Shaping a minibinder against a DUF424 protein

The target is a protein containing DUF424, a domain of unknown function, from a mine drainage metagenome. The site runs across several strands and their neighbouring loops and helices, mixing hydrophobic patches with polar and charged groups.

Target sequence, possibly one domain of the protein: MAPDPVEPDLGYVMRVHRVRAEFLVAACDAELLGRDLPVGTAGRTVKVTPEFYGERRVTRDELLWALQRATIANLLGARTLRLAQEGGFVDPTDAGDLGGVPHAEIFAMLG

Starting binder, a helical chain of 75 residues: PSLEERREIGRQQAYDPQIPFLIYLMIAEKLSDSDYQKYREIFKNYAKNGRFDDLSDSERRRRAEEFIEELLKLQ

The two are predicted to dock like this:
Amino acid sequence: MAPDPVEPDLGYVMRVHRVRAEFLVAACDAELLGRDLPVGTAGRTVKVTPEFYGERRVTRDELLWALQRATIANLLGARTLRLAQEGGFVDPTDAGDLGGVPHAEIFAMLG
Amino acid sequence: PSLEERREIGRQQAYDPQIPFLIYLMIAEKLSDSDYQKYREIFKNYAKNGRFDDLSDSERRRRAEEFIEELLKLQ
């Protein structure tokens, strides 16, 4: 049985924040949007918000296109981090986590 | 913002990777070109060294406070 053609992966949300020379790409696995992630101690949580990470679902190619232009990237989620690592944007040893979820913050040189 | 709101912002900055970037962008828009370059480096150092999963709650709060103090020197 031959597999059906794979649909474009819309498993990400993304928002680009443009101020001054910054092209800040905030992106995360789409299913994380709206979740409360445990952080620190004492039951504190952080909500993954559309105001920062976006609401519009994007394909892997759209996210890669944005990352190629990013001056700053803030990436959250295993799927998003894997894509960024495959594209060469983040070293796997530099990835951290937020409440057990892979997270990376990338700063590129300006100019 | 009220005192209570400012205190909550400080707590969220210690744990939340979203809020510092939004504040960064808001302040960066208003700075001179030379202050912007200094601010970006200060922010980069805070973001790089302010990750929450390896630090105690008090250390996270201290780093967030230091970041705010450095920003205030630019104004």
């Amino acid at each position: 049985m031959a597999p059906d053609p794979v649909e474009p992966d819309l498993g990400y949300v993304m928002r680009v924040h443009r101020v001054r020379a910054e092209f800040l790409v905030a992106a995360c696995d789409a299913e994380l949007l709206g979740r409360d992630l445990p952080v620190g101690t004492a039951g504190r949580t952080v909500k993954v918000t559309p105001e920062f990470y976006g609401e519009r679902r994007v394909t892997r190619d759209e996210l890669l296109w944005a990352l190629q232009r990013a001056t700053i990237a803030n990436l959250l989620g295993a799927r998003t981090l894997r894509l960024a690592q495959e594209g060469g944007f983040v070293d796997p040893t530099d990835a951290g986590d937020l409440g057990g979820v892979p997270h990376a913050e990338i700063f590129a040189m300006l100019g | 913002p009220s005192l209570e709101e400012r205190r909550e912002i400080g707590r969220q900055q210690a744990y939340d990777p979203q809020i510092p970037f939004l504040i960064y962008l808001m302040i960066a828009e208003k700075l001179s070109d030379s202050d912007y370059q200094k601010y970006r480096e200060i922010f980069k150092n805070y973001a790089k060294n302010g990750r929450f999963d390896d630090l105690s709650d008090s250390e996270r709060r201290r780093r967030a406070e230091e970041f705010i103090e450095e920003l205030l020197k630019l104004q």

Every structure and outcome here comes from computational prediction, with nothing measured. Each design alters the working design, the best so far, and is compared with it. Changes are always in the binder, and target residues are identified as such.

Q: The first design makes Y15F and A47V. Loop residue Y15 rests on target V39, G40 and R44, and A47, in helix 3, on target F107. How does affinity change?

A: It probably rises, and both changes enter the working design. F15 keeps target V39 and R44, while V47 reaches target E105 as well as F107. The larger valine may cover this strand better, though the credit cannot be divided.

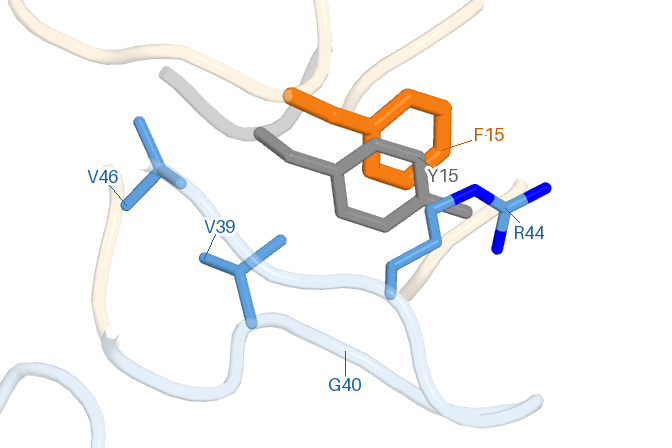
Y15F with target V39, G40, R44 and V46, showing the old side chain in gray, the new in orange and target residues in blue. Each close-up shows one of several predicted models, with close polar atoms joined by dashes; only those that persist from model to model count as bonds in the text.

Q: F21, in helix 2, lies against target L24, F52, I72, N74 and E105, while loop residue S32 grazes target R20. Do F21V and S32V strengthen or weaken binding?

A: They are predicted to weaken it, and are dropped. V21 retains only target L24 and F52, and position 32 stays peripheral. Valine seems too small for the space the ring fills.

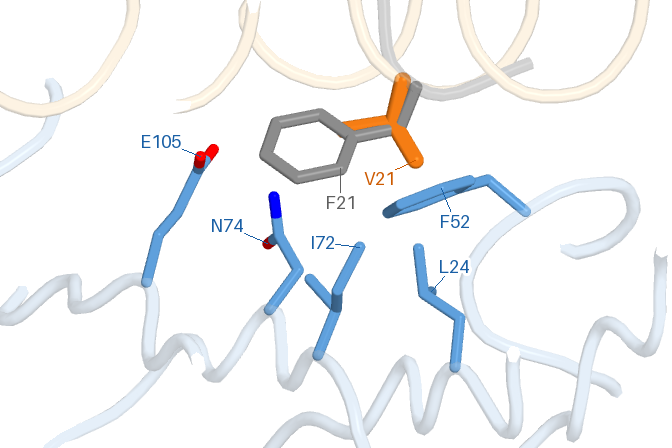
F21V with target L24, F52, I72, N74 and E105.

Q: L25, in helix 2, sits on target H17, V19 and L24. R60, in helix 4, brushes target V39 and G40. Do L25D and R60A tighten or loosen the modelled complex?

A: They loosen it greatly, and neither is kept. The model cannot place the binder with confidence, so there are no new contacts to read. A plausible cause is the cost of stripping water from a carboxylate on a largely hydrophobic patch.

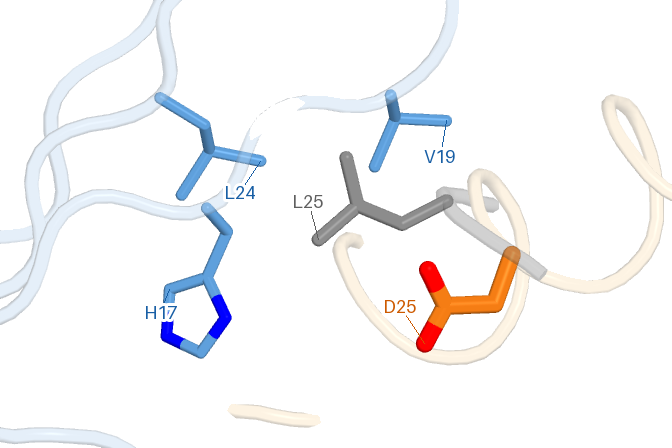
L25D with target H17, V19 and L24.

Q: E29 ends helix 2 against target V19, and the backbone of loop residue L31 hydrogen-bonds to target R20. What do E29A and L31A do to affinity?

A: They probably raise it, and both join the working design. A29 only skims target V19 and R20, A31 keeps the backbone bond, and binder F43 gains target I72. Removing a charge beside a valine may help, but the contacts give no clear explanation.

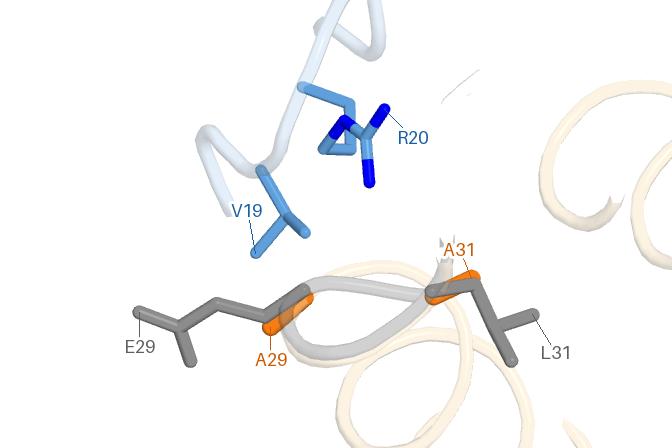
E29A and L31A with target V19 and R20.

Q: Loop residue D16 touches target V46. Q18, in helix 2, hydrogen-bonds to target T49 and the backbones of K47 and T49, and lies against target F52 and Y53. Is binding stronger or weaker with D16V and Q18R?

A: It is predicted to be much weaker, so the pair is discarded. V16 still meets target V46, but R18 keeps only the K47 bond and the F52 contact. Glutamine's amide both donates and accepts hydrogen bonds, which the longer, donor-only arginine side chain probably cannot imitate here.

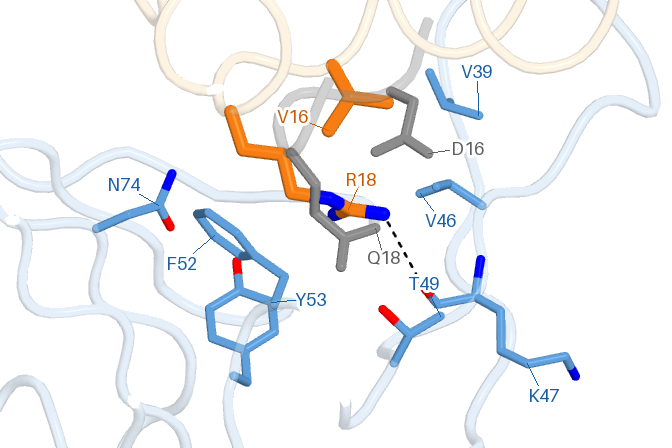
Q18R and D16V with target V46, K47, T49, F52 and Y53.

Q: F21 occupies its pocket around target L24, F52 and I72. R40, in helix 3, forms a salt bridge with target E22 and leans on target F107. Does the modelled complex tighten with F21N and R40W?

A: It loosens, and the working design stands. N21 hydrogen-bonds to target E105 but loses I72 and N74. W40 touches target E22, I72 and F107 without a salt bridge. The new contacts apparently do not repay the lost ring and charge.

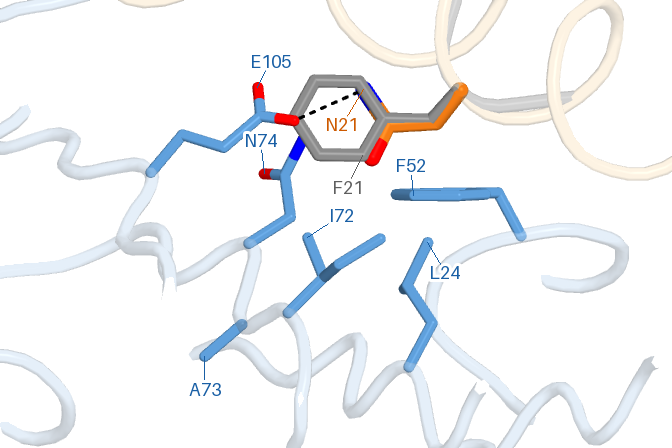
F21N with target L24, F52, I72, N74 and E105.

Q: Q18 bonds to target K47 and T49, and A29 is barely in reach of target V19 and R20. How do Q18H and A29L affect affinity?

A: They probably lower it, and are set aside. L29 settles on target V19. H18 stays against target F52 and Y53 and hydrogen-bonds to Y53, but gives up K47 and T49. Again, the glutamine's bonds look hard to replace.

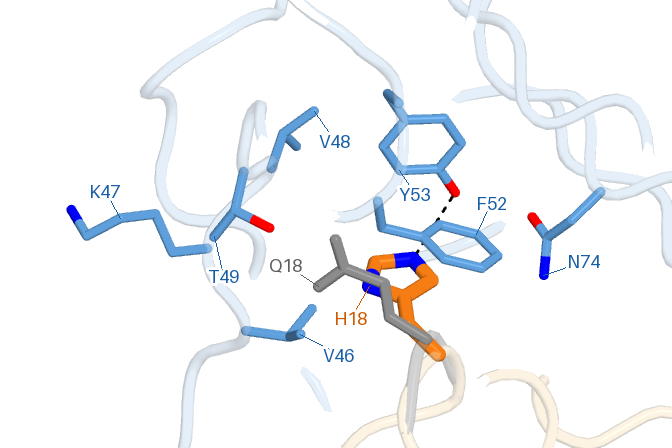
Q18H with target K47, T49, F52 and Y53.

Q: D33, in helix 3, forms a salt bridge with target R20, while R60 has only slight contact with target V39 and G40. Do D33E and R60Y strengthen or weaken binding?

A: The prediction is weaker binding, so neither stays. E33 preserves the bridge, and Y60 just brushes target L98. These contacts do little to explain the decline.

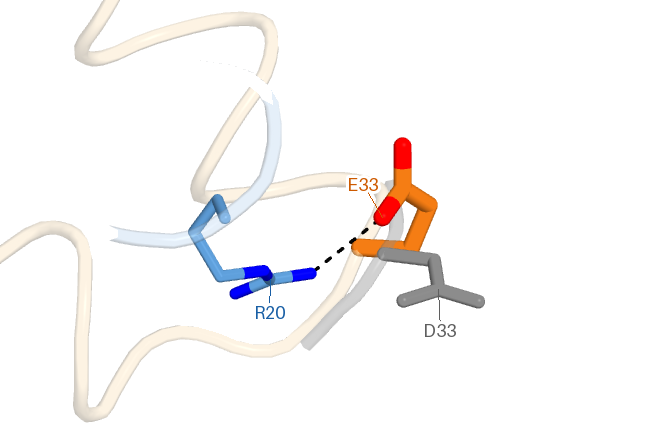
D33E with target R20.

Q: In helix 2, L22 rests on target F52, and L25 on target H17, V19 and L24. In the model, do L22G and L25F tighten or loosen the complex?

A: They loosen it sharply and are abandoned. G22 has no lasting contact, and F25 touches target H17, R18 and V19 but leaves L24. Glycine removes a hydrophobic side chain and tends to destabilize helices, while the ring may fit poorly where leucine sits.

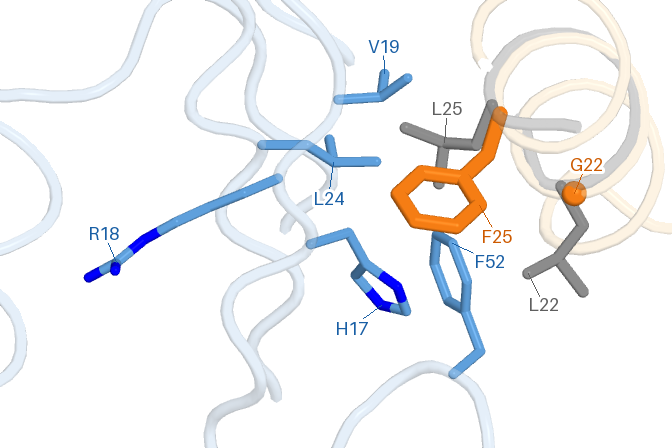
L25F and L22G with target H17, R18, V19, L24 and F52.

Q: K44, in helix 3, lies along target F107, and R63, in helix 4, forms a salt bridge with target E105. Where does affinity go with K44F and R63Y?

A: Probably down, so the working design is unchanged. F44 still touches target F107, Y63 makes no consistent contact, and binder F43 loses target I72. A charge pair seems to be surrendered for little in return.

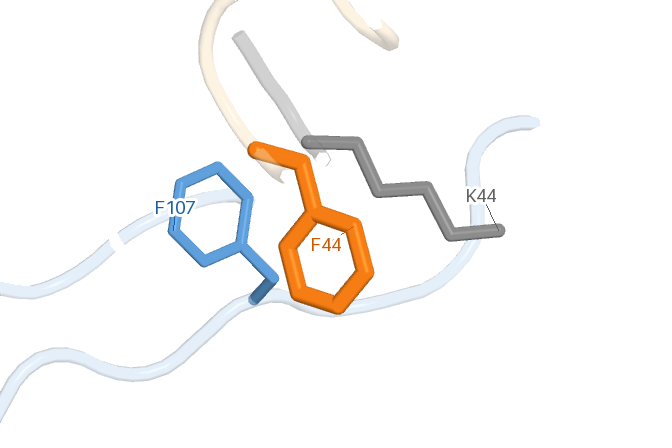
K44F with target F107.

Q: F15 contacts target V39 and R44. D57, in helix 4, sits on target G40 and T41, hydrogen-bonding to the threonine's side chain and backbone. Do F15Y and D57R make binding stronger or weaker?

A: Weaker, by prediction, and both are left behind. Y15 regains target G40, while R57 leaves that loop for a salt bridge with target D97. The lost T41 bonds may matter, but so may undoing Y15F.

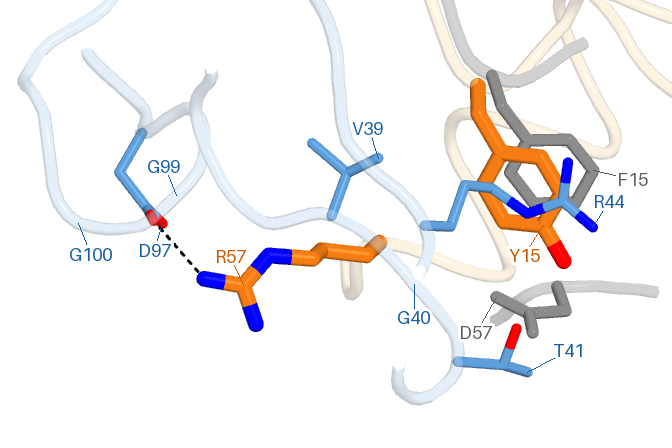
F15Y and D57R with target V39, G40, T41, R44 and D97.

Q: R40 pairs with target E22 and touches target F107, while R61, in helix 4, sits near the like charge of target R44. Do R40V and R61Y tighten or loosen the computed complex?

A: They loosen it and are not retained. Y61 replaces the repulsion with a hydrogen bond to target R44, but V40 hardly reaches target E22. Losing the salt bridge likely outweighs that relief.

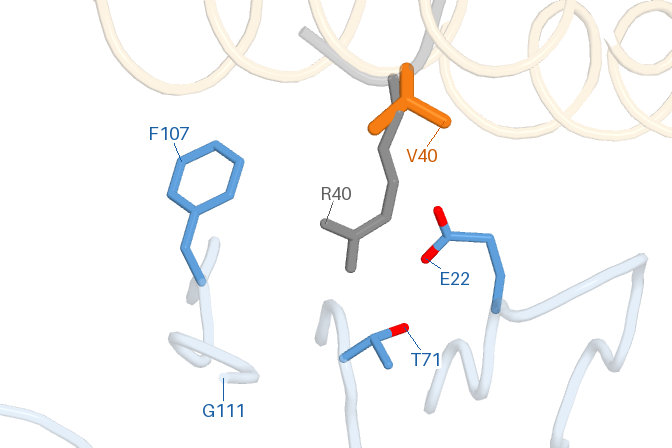
R40V with target E22, T71 and F107.

Q: In the loop before helix 2, F15 touches target V39 and R44, and P17 touches target L98 and H103. How do F15I and P17I change affinity?

A: They probably reduce it, and are dropped. I15 keeps the same partners, while I17 adds target V46, Y53, L76 and a hydrogen bond from its backbone to N74. However, binder R40 loses target F107 and binder F43 loses target I72, so the extra bulk may disturb the fit elsewhere.

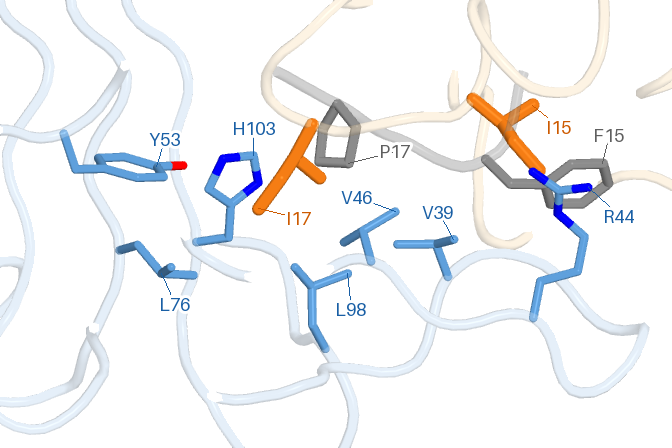
P17I and F15I with target V39, R44, V46, Y53, L76, L98 and H103.

Q: L22 contacts target F52. Y24, also in helix 2, lies on target E22 and I72 and hydrogen-bonds to E22. Do L22V and Y24F strengthen or weaken binding?

A: Neither; predicted binding stays about the same, and the working design remains. V22 and F24 keep the packing, though the hydrogen bond goes. A smaller hydrophobic residue seems adequate at 22, and the hydroxyl at 24 looks dispensable.

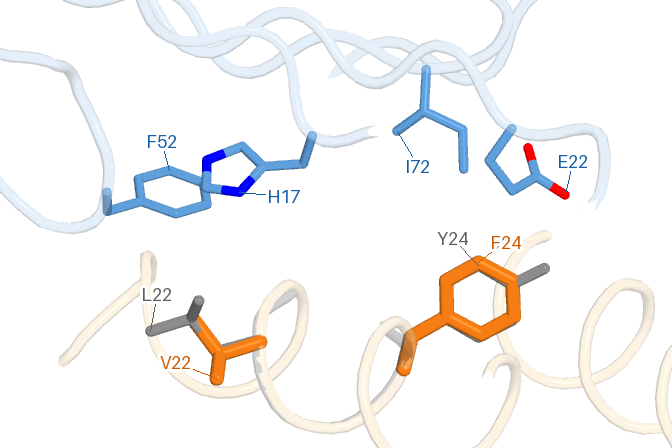
Y24F and L22V with target E22, F52 and I72.

Q: R40 holds its salt bridge to target E22, and D57 its hydrogen bonds to target T41. Is the modelled complex tighter or looser with R40T and D57Y?

A: It is far looser, and neither change is kept. T40 scarcely meets target E22, and Y57 merely grazes target D97 and L98. Releasing polar anchors on separate helices together probably accounts for the size of the fall.

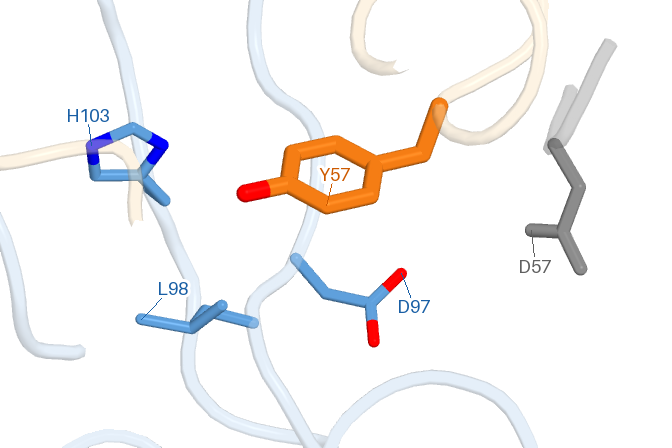
D57Y with target D97, L98 and H103, with the old binder laid onto the new pose.

Q: Loop residue A14 has no regular contact with the target, and P17 rests on target L98 and H103. What happens to affinity with A14P and P17N?

A: It probably rises, and both enter the working design. P14 lies on target V39, R44 and V46, while binder F15 moves over to target L98. N17 keeps the old contacts and hydrogen-bonds to target Y53, N74 and H103. Proline may brace the loop while asparagine satisfies polar groups that isoleucine's side chain could not, though neither change is tested alone.

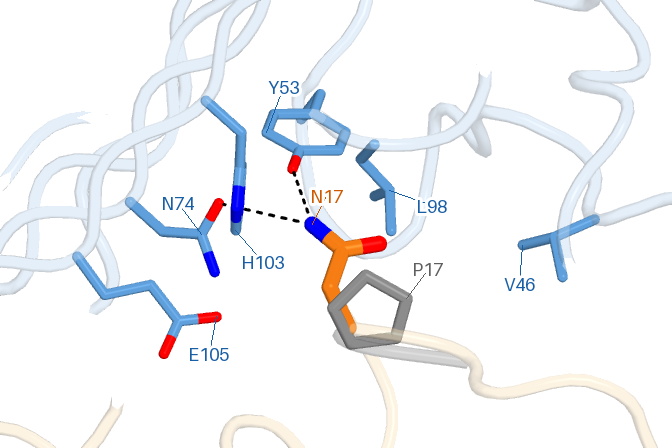
P17N with target Y53, N74, L98 and H103.

Q: The backbone of A28, in helix 2, hydrogen-bonds to target R20, which also forms a salt bridge with D33. Do A28I and D33E strengthen or weaken binding?

A: Predicted binding barely moves, so they are not adopted. Both links survive, and I28 adds packing on target V19 and R20 to no evident benefit. Either acid seems workable at 33, hinting that R60Y caused the earlier decline.

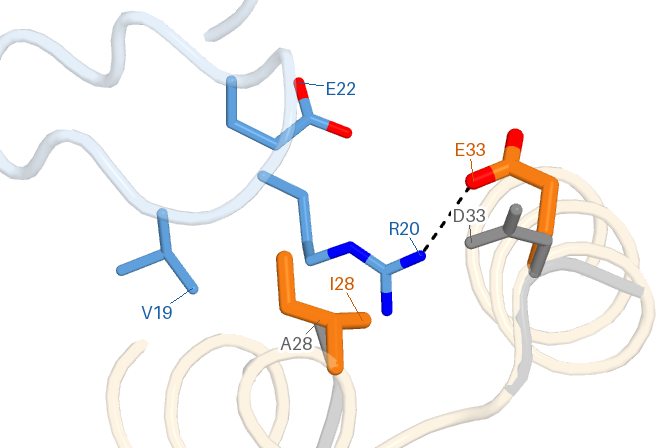
A28I and D33E with target V19, R20 and E22.

The best design overall carries A14P, Y15F, P17N, E29A, L31A and A47V. It is predicted to bind far better than the starting binder, with a confidently modelled interface.

Its sequence: PSLEERREIGRQQPFDNQIPFLIYLMIAAKASDSDYQKYREIFKNYVKNGRFDDLSDSERRRRAEEFIEELLKLQ

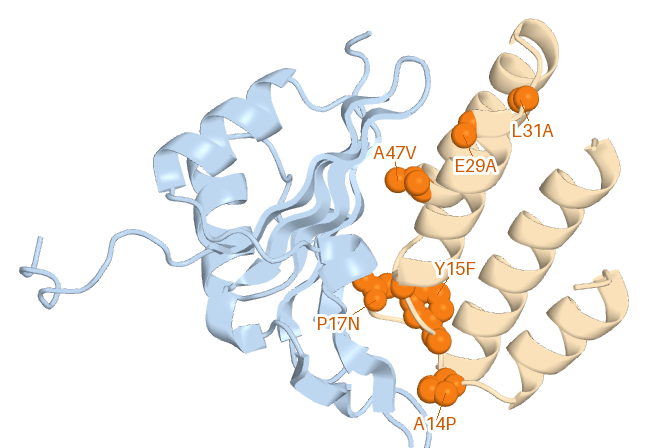
The final complex, with the target pale blue, the binder pale orange and side chains that differ from the start as orange spheres.

What, then, does this target want? Since changes come in pairs, each preference is an inference. At the centre, the predictions favor phenylalanine at binder position 21 among target L24, F52 and I72, leucine at 25 on target H17, V19 and L24, and leucine or valine at 22 on target F52. Beside these, they favor the amides of N17 and Q18 for hydrogen bonding, with P14 and F15 covering nearby hydrophobic surface.

Farther out, they favor arginine at 40 facing target E22, an acid at 33 facing target R20, valine at 47 on target F107, aspartate at 57 near target G40 and T41, and alanine at 29 and 31. The designs that fare poorly in the model suggest avoiding a small residue at 21, a charge or ring at 25, glycine at 22, and bulk gained at the expense of a well-placed hydrogen bond or salt bridge.